The target is a NUDIX hydrolase.

Target sequence: MERFKITPAVYLVLIRNNSILLLRRFNTGFHDGEYDFPAGHVDSGETFSEAVFREVKEEVGIDIEPKDLELIHVIHKKQSDQERIEIYFRINNWKSEPKIMEPNKCDDLKWFSLDELPKNFMPHSRQALKCILGGIIYSEFGW

Starting minibinder: GAEELFALLEQSLEERLLILIVVEIHRRLAEAGAYDLERRFLERVREAGERGAVSDFTVEVVEDWTEQFERERQ

All structures and effects on binding described here are computed predictions, not measurements.

Trial 1 swaps binder Glu60 to Lys and comes out far behind the starting design in the prediction. Glu60, on helix 4, forms salt bridges with target Arg126 and Lys130. A lysine puts a positive charge beside both, so attraction probably turns into repulsion. The variant cannot be placed reliably on the target, and the starting design remains the parent, the best design so far.

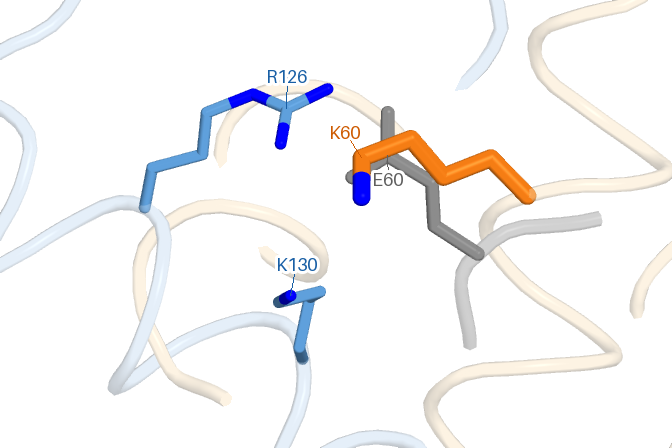
Glu60 to Lys overlaid on the parent's pose near target Arg126 and Lys130, with the old side chain gray, the new one orange and target residues blue. Each close-up shows one of several predicted models, with close polar atoms joined by dashes; the discussion ignores those that don't recur across predictions.

Trial 2 combines Leu17 to Tyr, Leu18 to Ser and Phe57 to Glu, and is expected to hurt badly. The two loop leucines respectively graze target Asp115 and rest against target Asn18. Phe57, on helix 4, nestles among target Leu117, Arg126, Leu129, Lys130 and Leu133. Burying a carboxylate among those leucines is the likeliest reason no convincing complex emerges, though the loop swaps may contribute.

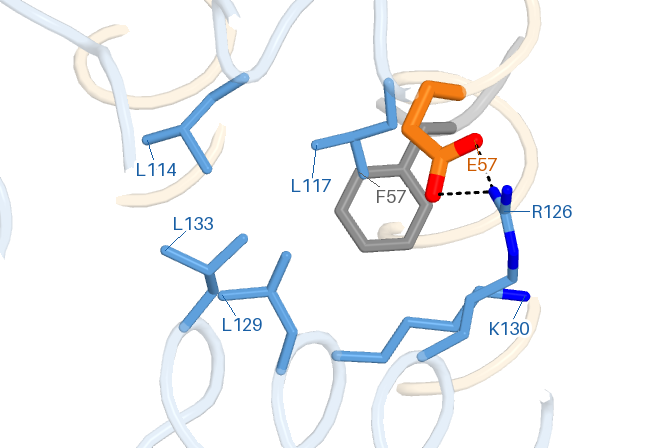
Phe57 to Glu, with target Leu114, Leu117, Arg126, Leu129, Lys130 and Leu133.

In trial 3, binder Leu18 to Pro comes out far ahead in the prediction. Where leucine lies against target Asn18, proline only brushes Asn18 and Asp115, and binder Val61 also eases off target Leu133. The contacts therefore don't explain the gain. Proline restricts the backbone and might steady the loop leading into helix 2. This variant becomes the parent.

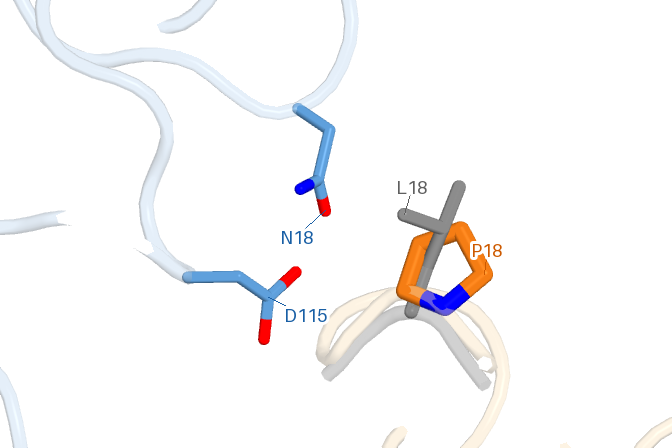
Leu18 to Pro beside target Asn18 and Asp115.

Trial 4 makes three swaps, Phe6 to Met, Val61 to Ser and Gln68 to His, which together are expected to help. Position 6, on helix 1, has no lasting target contact either way. On helix 4, Ser61 settles against target Lys130, where valine only skims Lys130 and Leu133. His68 reaches target Ile136, which the parent's glutamine does not steadily do.

Nearby, binder Asp64 gains packing against Lys130, while binder Trp65 gains a hydrogen bond to that lysine's backbone and contact with Leu133. The binder gives up hydrogen bonds from Leu20 to target Asn18 and from Ser55 to target Asp115, plus Glu60's salt bridge to Lys130. Helix 4 may be seated better overall, but no single swap can take the credit. All three carry forward.

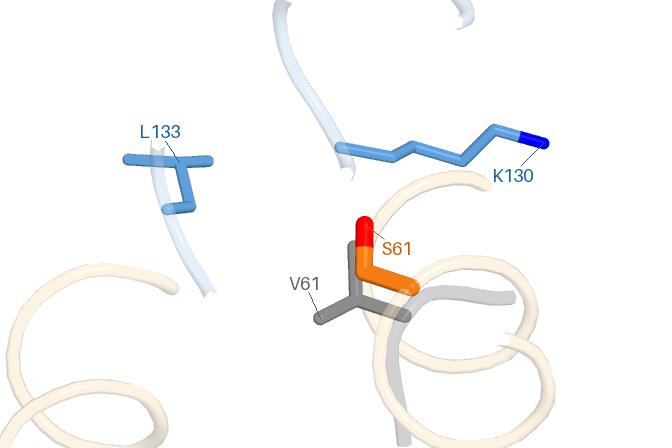
Val61 to Ser, with target Lys130 and Leu133.

Trial 5 tries Glu15 to Ser, Trp65 to Phe and His68 to Arg, and falls far behind in the prediction, with no dependable binding pose. Binder Glu15 is a loop residue off the interface, so suspicion falls on helix 4. Phenylalanine lacks the indole NH that lets Trp65 bond to the backbone of target Lys130, and offers less surface to Leu133 and Gly134. Arginine may also suit the target's nonpolar Ile136 less well than histidine does.

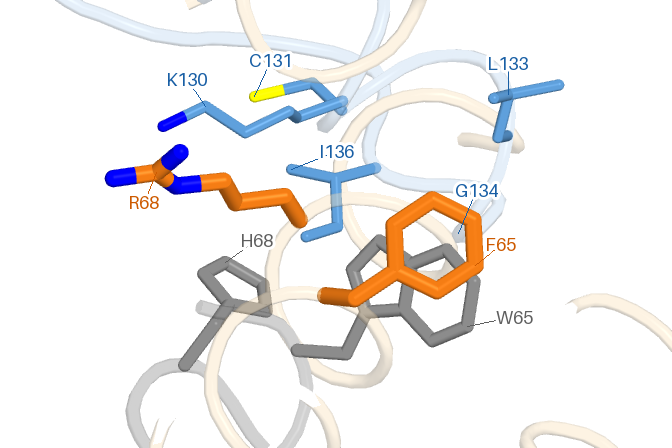
Trp65 to Phe and His68 to Arg overlaid on the parent's pose, with target Lys130, Cys131, Leu133, Gly134 and Ile136.

Trial 6, Ile21 to Glu, leaves the prediction about level. This binder position is on helix 2, but neither side chain engages the target, which probably explains why a new charge is tolerated. The parent keeps its isoleucine.

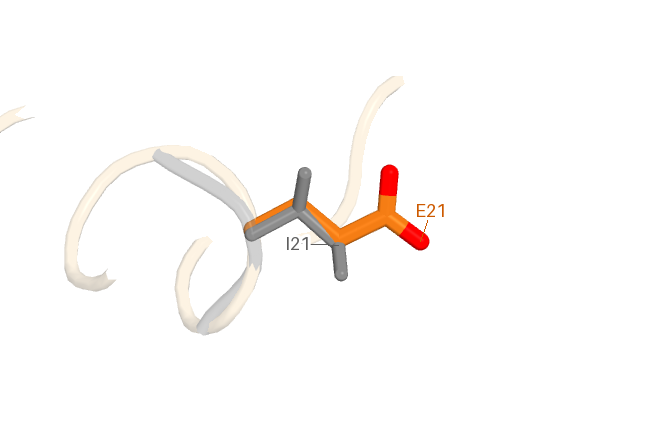
Ile21 to Glu, with no target residue near enough to draw.

Binder Gly33 to Arg, in trial 7, is expected to hurt severely. The glycine sits in a loop with no steady target contact, yet the variant has no reliable docked position. Interface contacts can't account for that. Glycine allows backbone angles that other residues resist, so the binder may need it to make this turn.

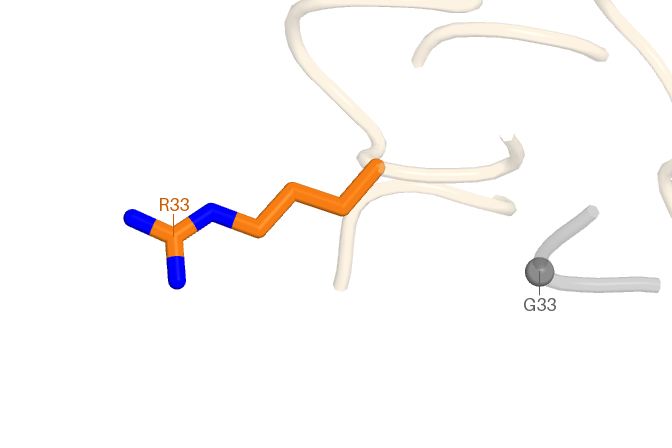
Gly33 to Arg overlaid on the parent's pose, with no target residue in drawing range.

Trial 8 brings together Leu17 to Ile, Ile21 to Glu and Glu50 to Arg, and roughly ties with the parent in the prediction. Isoleucine at loop position 17 grazes target Asp115 just as leucine does. Binder positions 21 and 50, on helices 2 and 3, stay clear of the target. The interface looks essentially unchanged, and none of the swaps is kept.

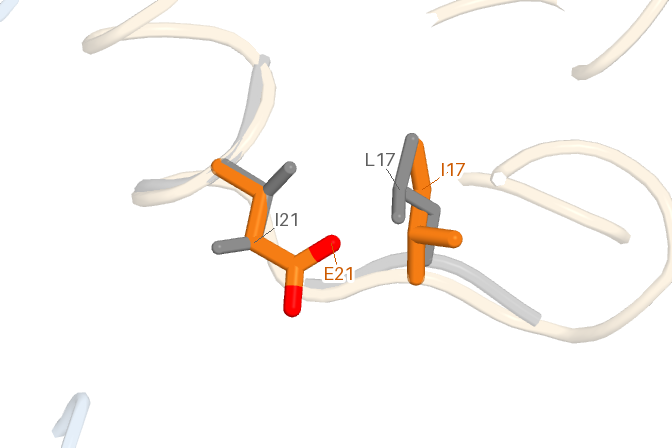
Leu17 to Ile and Ile21 to Glu, with no target residue close enough to show.

Trial 9 takes Leu17 to Ile alone, and it comes out far behind in the prediction. The parent's leucine has only a glancing contact with target Asp115, but the variant finds no trustworthy pose. The contacts offer no explanation, and since the same swap is tolerated in trial 8, it would be unsafe to conclude that isoleucine cannot fit here.

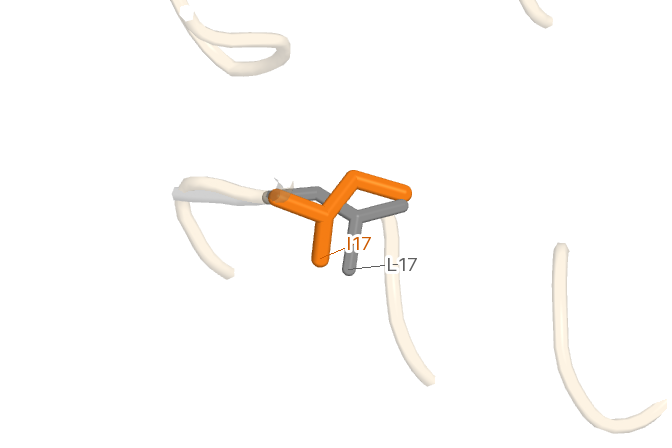
Leu17 to Ile overlaid on the parent's pose, with no target residue near enough to draw.

In trial 10, Glu14 to Lys, Ala53 to Arg and Glu63 to Arg are expected to make little difference. The first two, on helix 1 and in a loop, are off the interface before and after. Position 63 on helix 4 goes from no steady contact to holding a positive charge near target Lys130, while binder Glu60 regains its salt bridge to that lysine. These effects may offset each other. The parent stays.

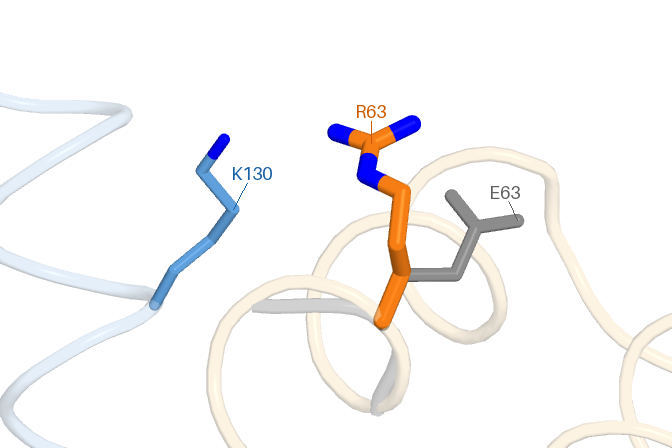
Glu63 to Arg near target Lys130.

Trial 11 swaps Val23 to Phe, Thr58 to Phe and Ser61 to Val, and lands far behind in the prediction. On helix 2, Phe23 meets target Leu133 as valine does. On helix 4, Val61 keeps the contact with target Lys130 and adds Leu133, but Phe58 cannot replace threonine's hydrogen bond to target Asp115. Binder Ile19 also loses its backbone bond to Asp115 and its packing with Leu133, and binder Ser55 comes away from Asp115.

There are gains, as binder Pro18 and Leu20 engage target Asn18 more closely and Glu60 pairs with Lys130 again. They apparently can't make up for the disruption around Asp115, where the added aromatic bulk may wedge the surfaces apart.

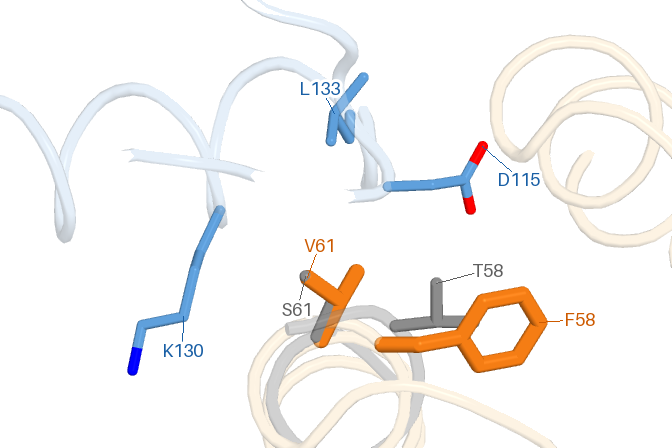
Ser61 to Val and Thr58 to Phe, with target Asp115, Lys130 and Leu133.

Trial 12, with Leu20 to Arg, Ser61 to Val and His68 to Gln, is expected to hurt. Arg20 on helix 2 keeps leucine's contact with target Asn18 but drops the hydrophobic one with Leu114. Val61 still lies against target Lys130, while Gln68 only skims Ile136. Binder Trp65 loses its hydrogen bond and its Leu133 contact, and binder Phe69 leaves Ile136. This fits the idea that Ser61 and His68 help seat helix 4, although the arginine clouds the comparison.

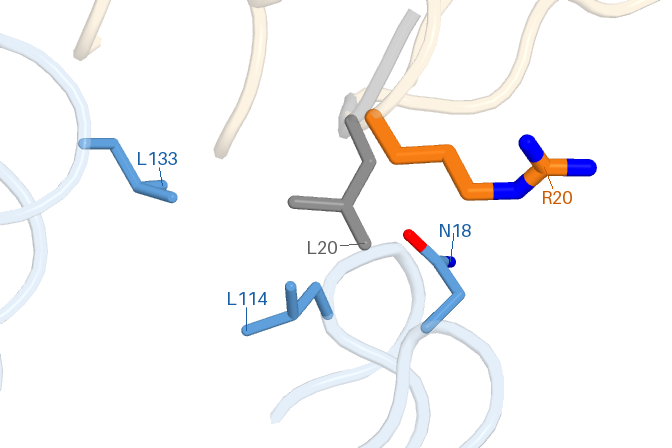
Leu20 to Arg, with target Asn18, Leu114 and Leu133.

Trial 13 changes binder Leu8 to Arg, and the prediction hardly moves. Neither residue makes a lasting contact with the target from this spot on helix 1, so the new charge seems to have nothing to act on. The swap is not kept.

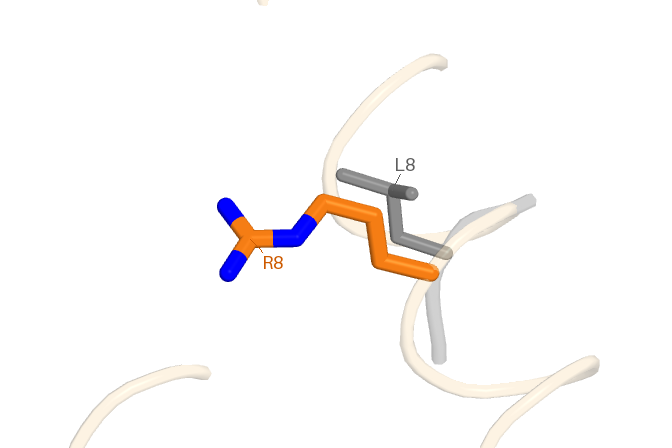
Leu8 to Arg, with no target residue in drawing range.

Trial 14 tests Glu50 to Arg by itself and comes out about even in the prediction. This helix 3 position stays off the target with either charge. Binder Ser55 recovers its hydrogen bond to target Asp115, but that is evidently too little to displace the parent.

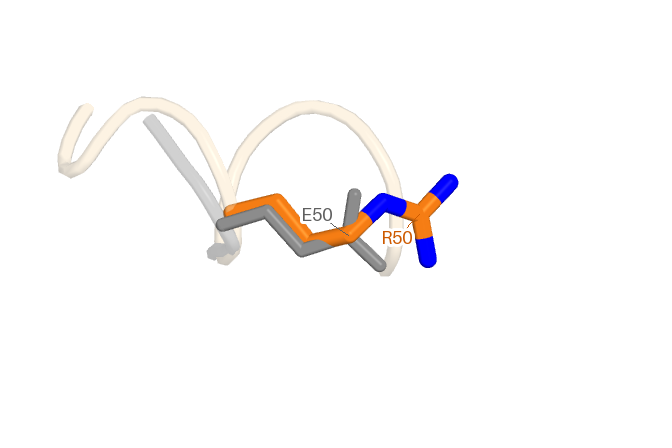
Glu50 to Arg, with no target residue close enough to show.

Leu20 to Ile, in trial 15, is expected neither to help nor to hurt. The binder's leucine rests against target Asn18 and Leu114, whereas isoleucine merely brushes Asn18, and neighboring Ile19 loses its contact with target Leu133. Some thinning of the packing here appears tolerable, but the parent retains leucine.

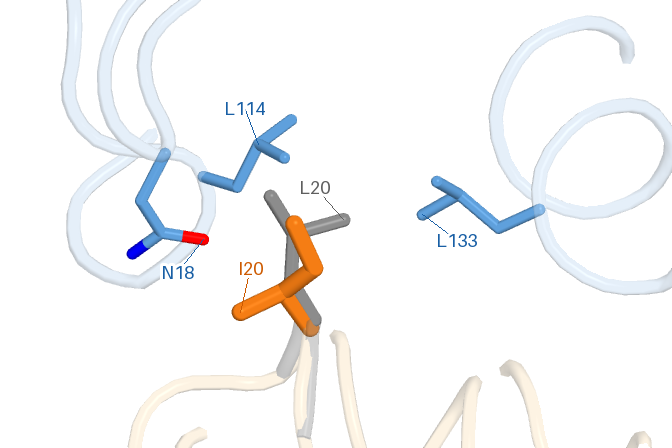
Leu20 to Ile, with target Asn18, Leu114 and Leu133.

In trial 16, binder Pro18 to Glu comes out ahead in the prediction. Glutamate lies against target Asn18, where proline only grazes Asn18 and Asp115. The backbone hydrogen bond from binder Leu20 to Asn18 returns, as does the bond from binder Ser55 to Asp115, though Phe57 loses contact with target Leu133.

A long polar side chain on a freer backbone may let the loop fit this polar edge more closely. Flexibility alone can't be the reason, since leucine is also freer than proline and fares much worse in the earlier background. Glu18 carries forward.

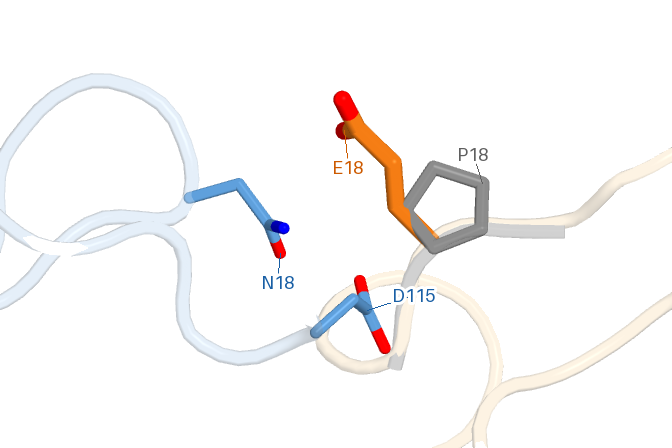
Pro18 to Glu beside target Asn18 and Asp115.

Trial 17 swaps binder Ile19 to Asn, which is expected to hurt a great deal. From the start of helix 2, isoleucine tucks against target Leu114, Asp115 and Leu133, and its backbone hydrogen bonds to Asp115. Asparagine is similar in size, but its amide is costly to bury between leucines, a plausible reason that no well-defined complex is predicted.

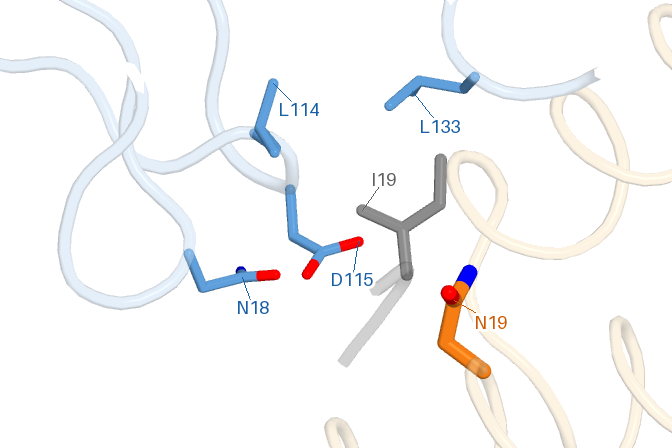
Ile19 to Asn overlaid on the parent's pose, with target Asn18, Leu114, Asp115 and Leu133.

Trial 18 combines Thr58 to Tyr, Glu60 to Asp and Trp65 to Ile, and trails the parent by a wide margin in the prediction. The variant has no reliable pose, and any of these helix 4 swaps could be responsible. Tyrosine is probably too long to reproduce threonine's bond to target Asp115, and aspartate may fall short of target Arg126. Isoleucine has neither tryptophan's donor for the Lys130 backbone nor its broad face for Leu133 and Gly134.

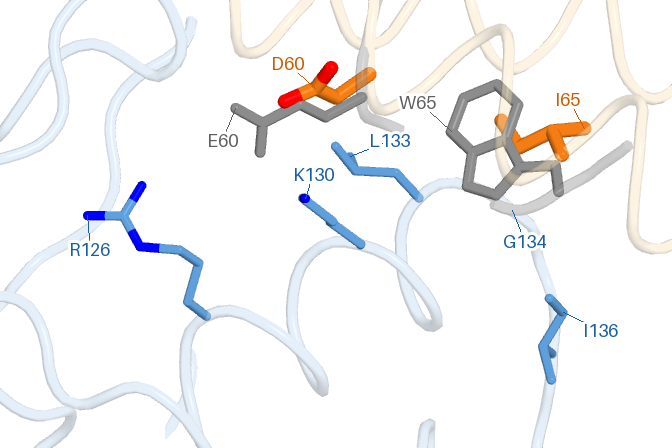
Trp65 to Ile and Glu60 to Asp, with target Arg126, Lys130, Leu133, Gly134 and Ile136.

The best design overall comes from trial 16. It is far ahead of the start in the prediction, with a confidently modelled interface, and its net changes are Phe6 to Met, Leu18 to Glu, Val61 to Ser and Gln68 to His.

Final minibinder: GAEELMALLEQSLEERLEILIVVEIHRRLAEAGAYDLERRFLERVREAGERGAVSDFTVESVEDWTEHFERERQ

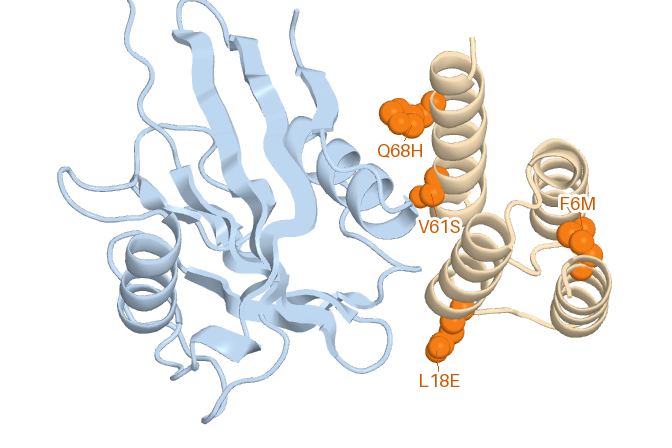
The whole final complex, with the target pale blue, the binder pale orange and side chains that differ from the start as orange spheres.

Against this target, the predictions favor a hydrophobic center with matched polar edges. Binder Ile19, Leu20 and Val23 supply aliphatic cover for target Leu114 and Leu133, and Phe57 puts an aromatic ring against target Leu117 and Leu129. Trp65 offers both a broad face and a hydrogen bond to the target's backbone. A small Ser61 accompanies that arrangement, and the rings of His68 and Phe69 cover target Ile136.

At the edges, the favored binder has small hydroxyl residues at 55 and 58 for target Asp115, and acids at 60 and 64 for target Arg126 and Lys130. At binder position 18, glutamate is preferred to proline, and proline to leucine.

The single swaps argue against a positive charge at 60, a polar residue at 19 and replacing Gly33 with arginine, while isoleucine at 17 gives mixed results. With less certainty, the combined swaps warn against a charge at 57, aromatic bulk at 58 and losing Trp65. Charged swaps at binder positions 8, 14, 21, 50 and 53, away from the interface, are tolerated but bring no predicted gain in binding.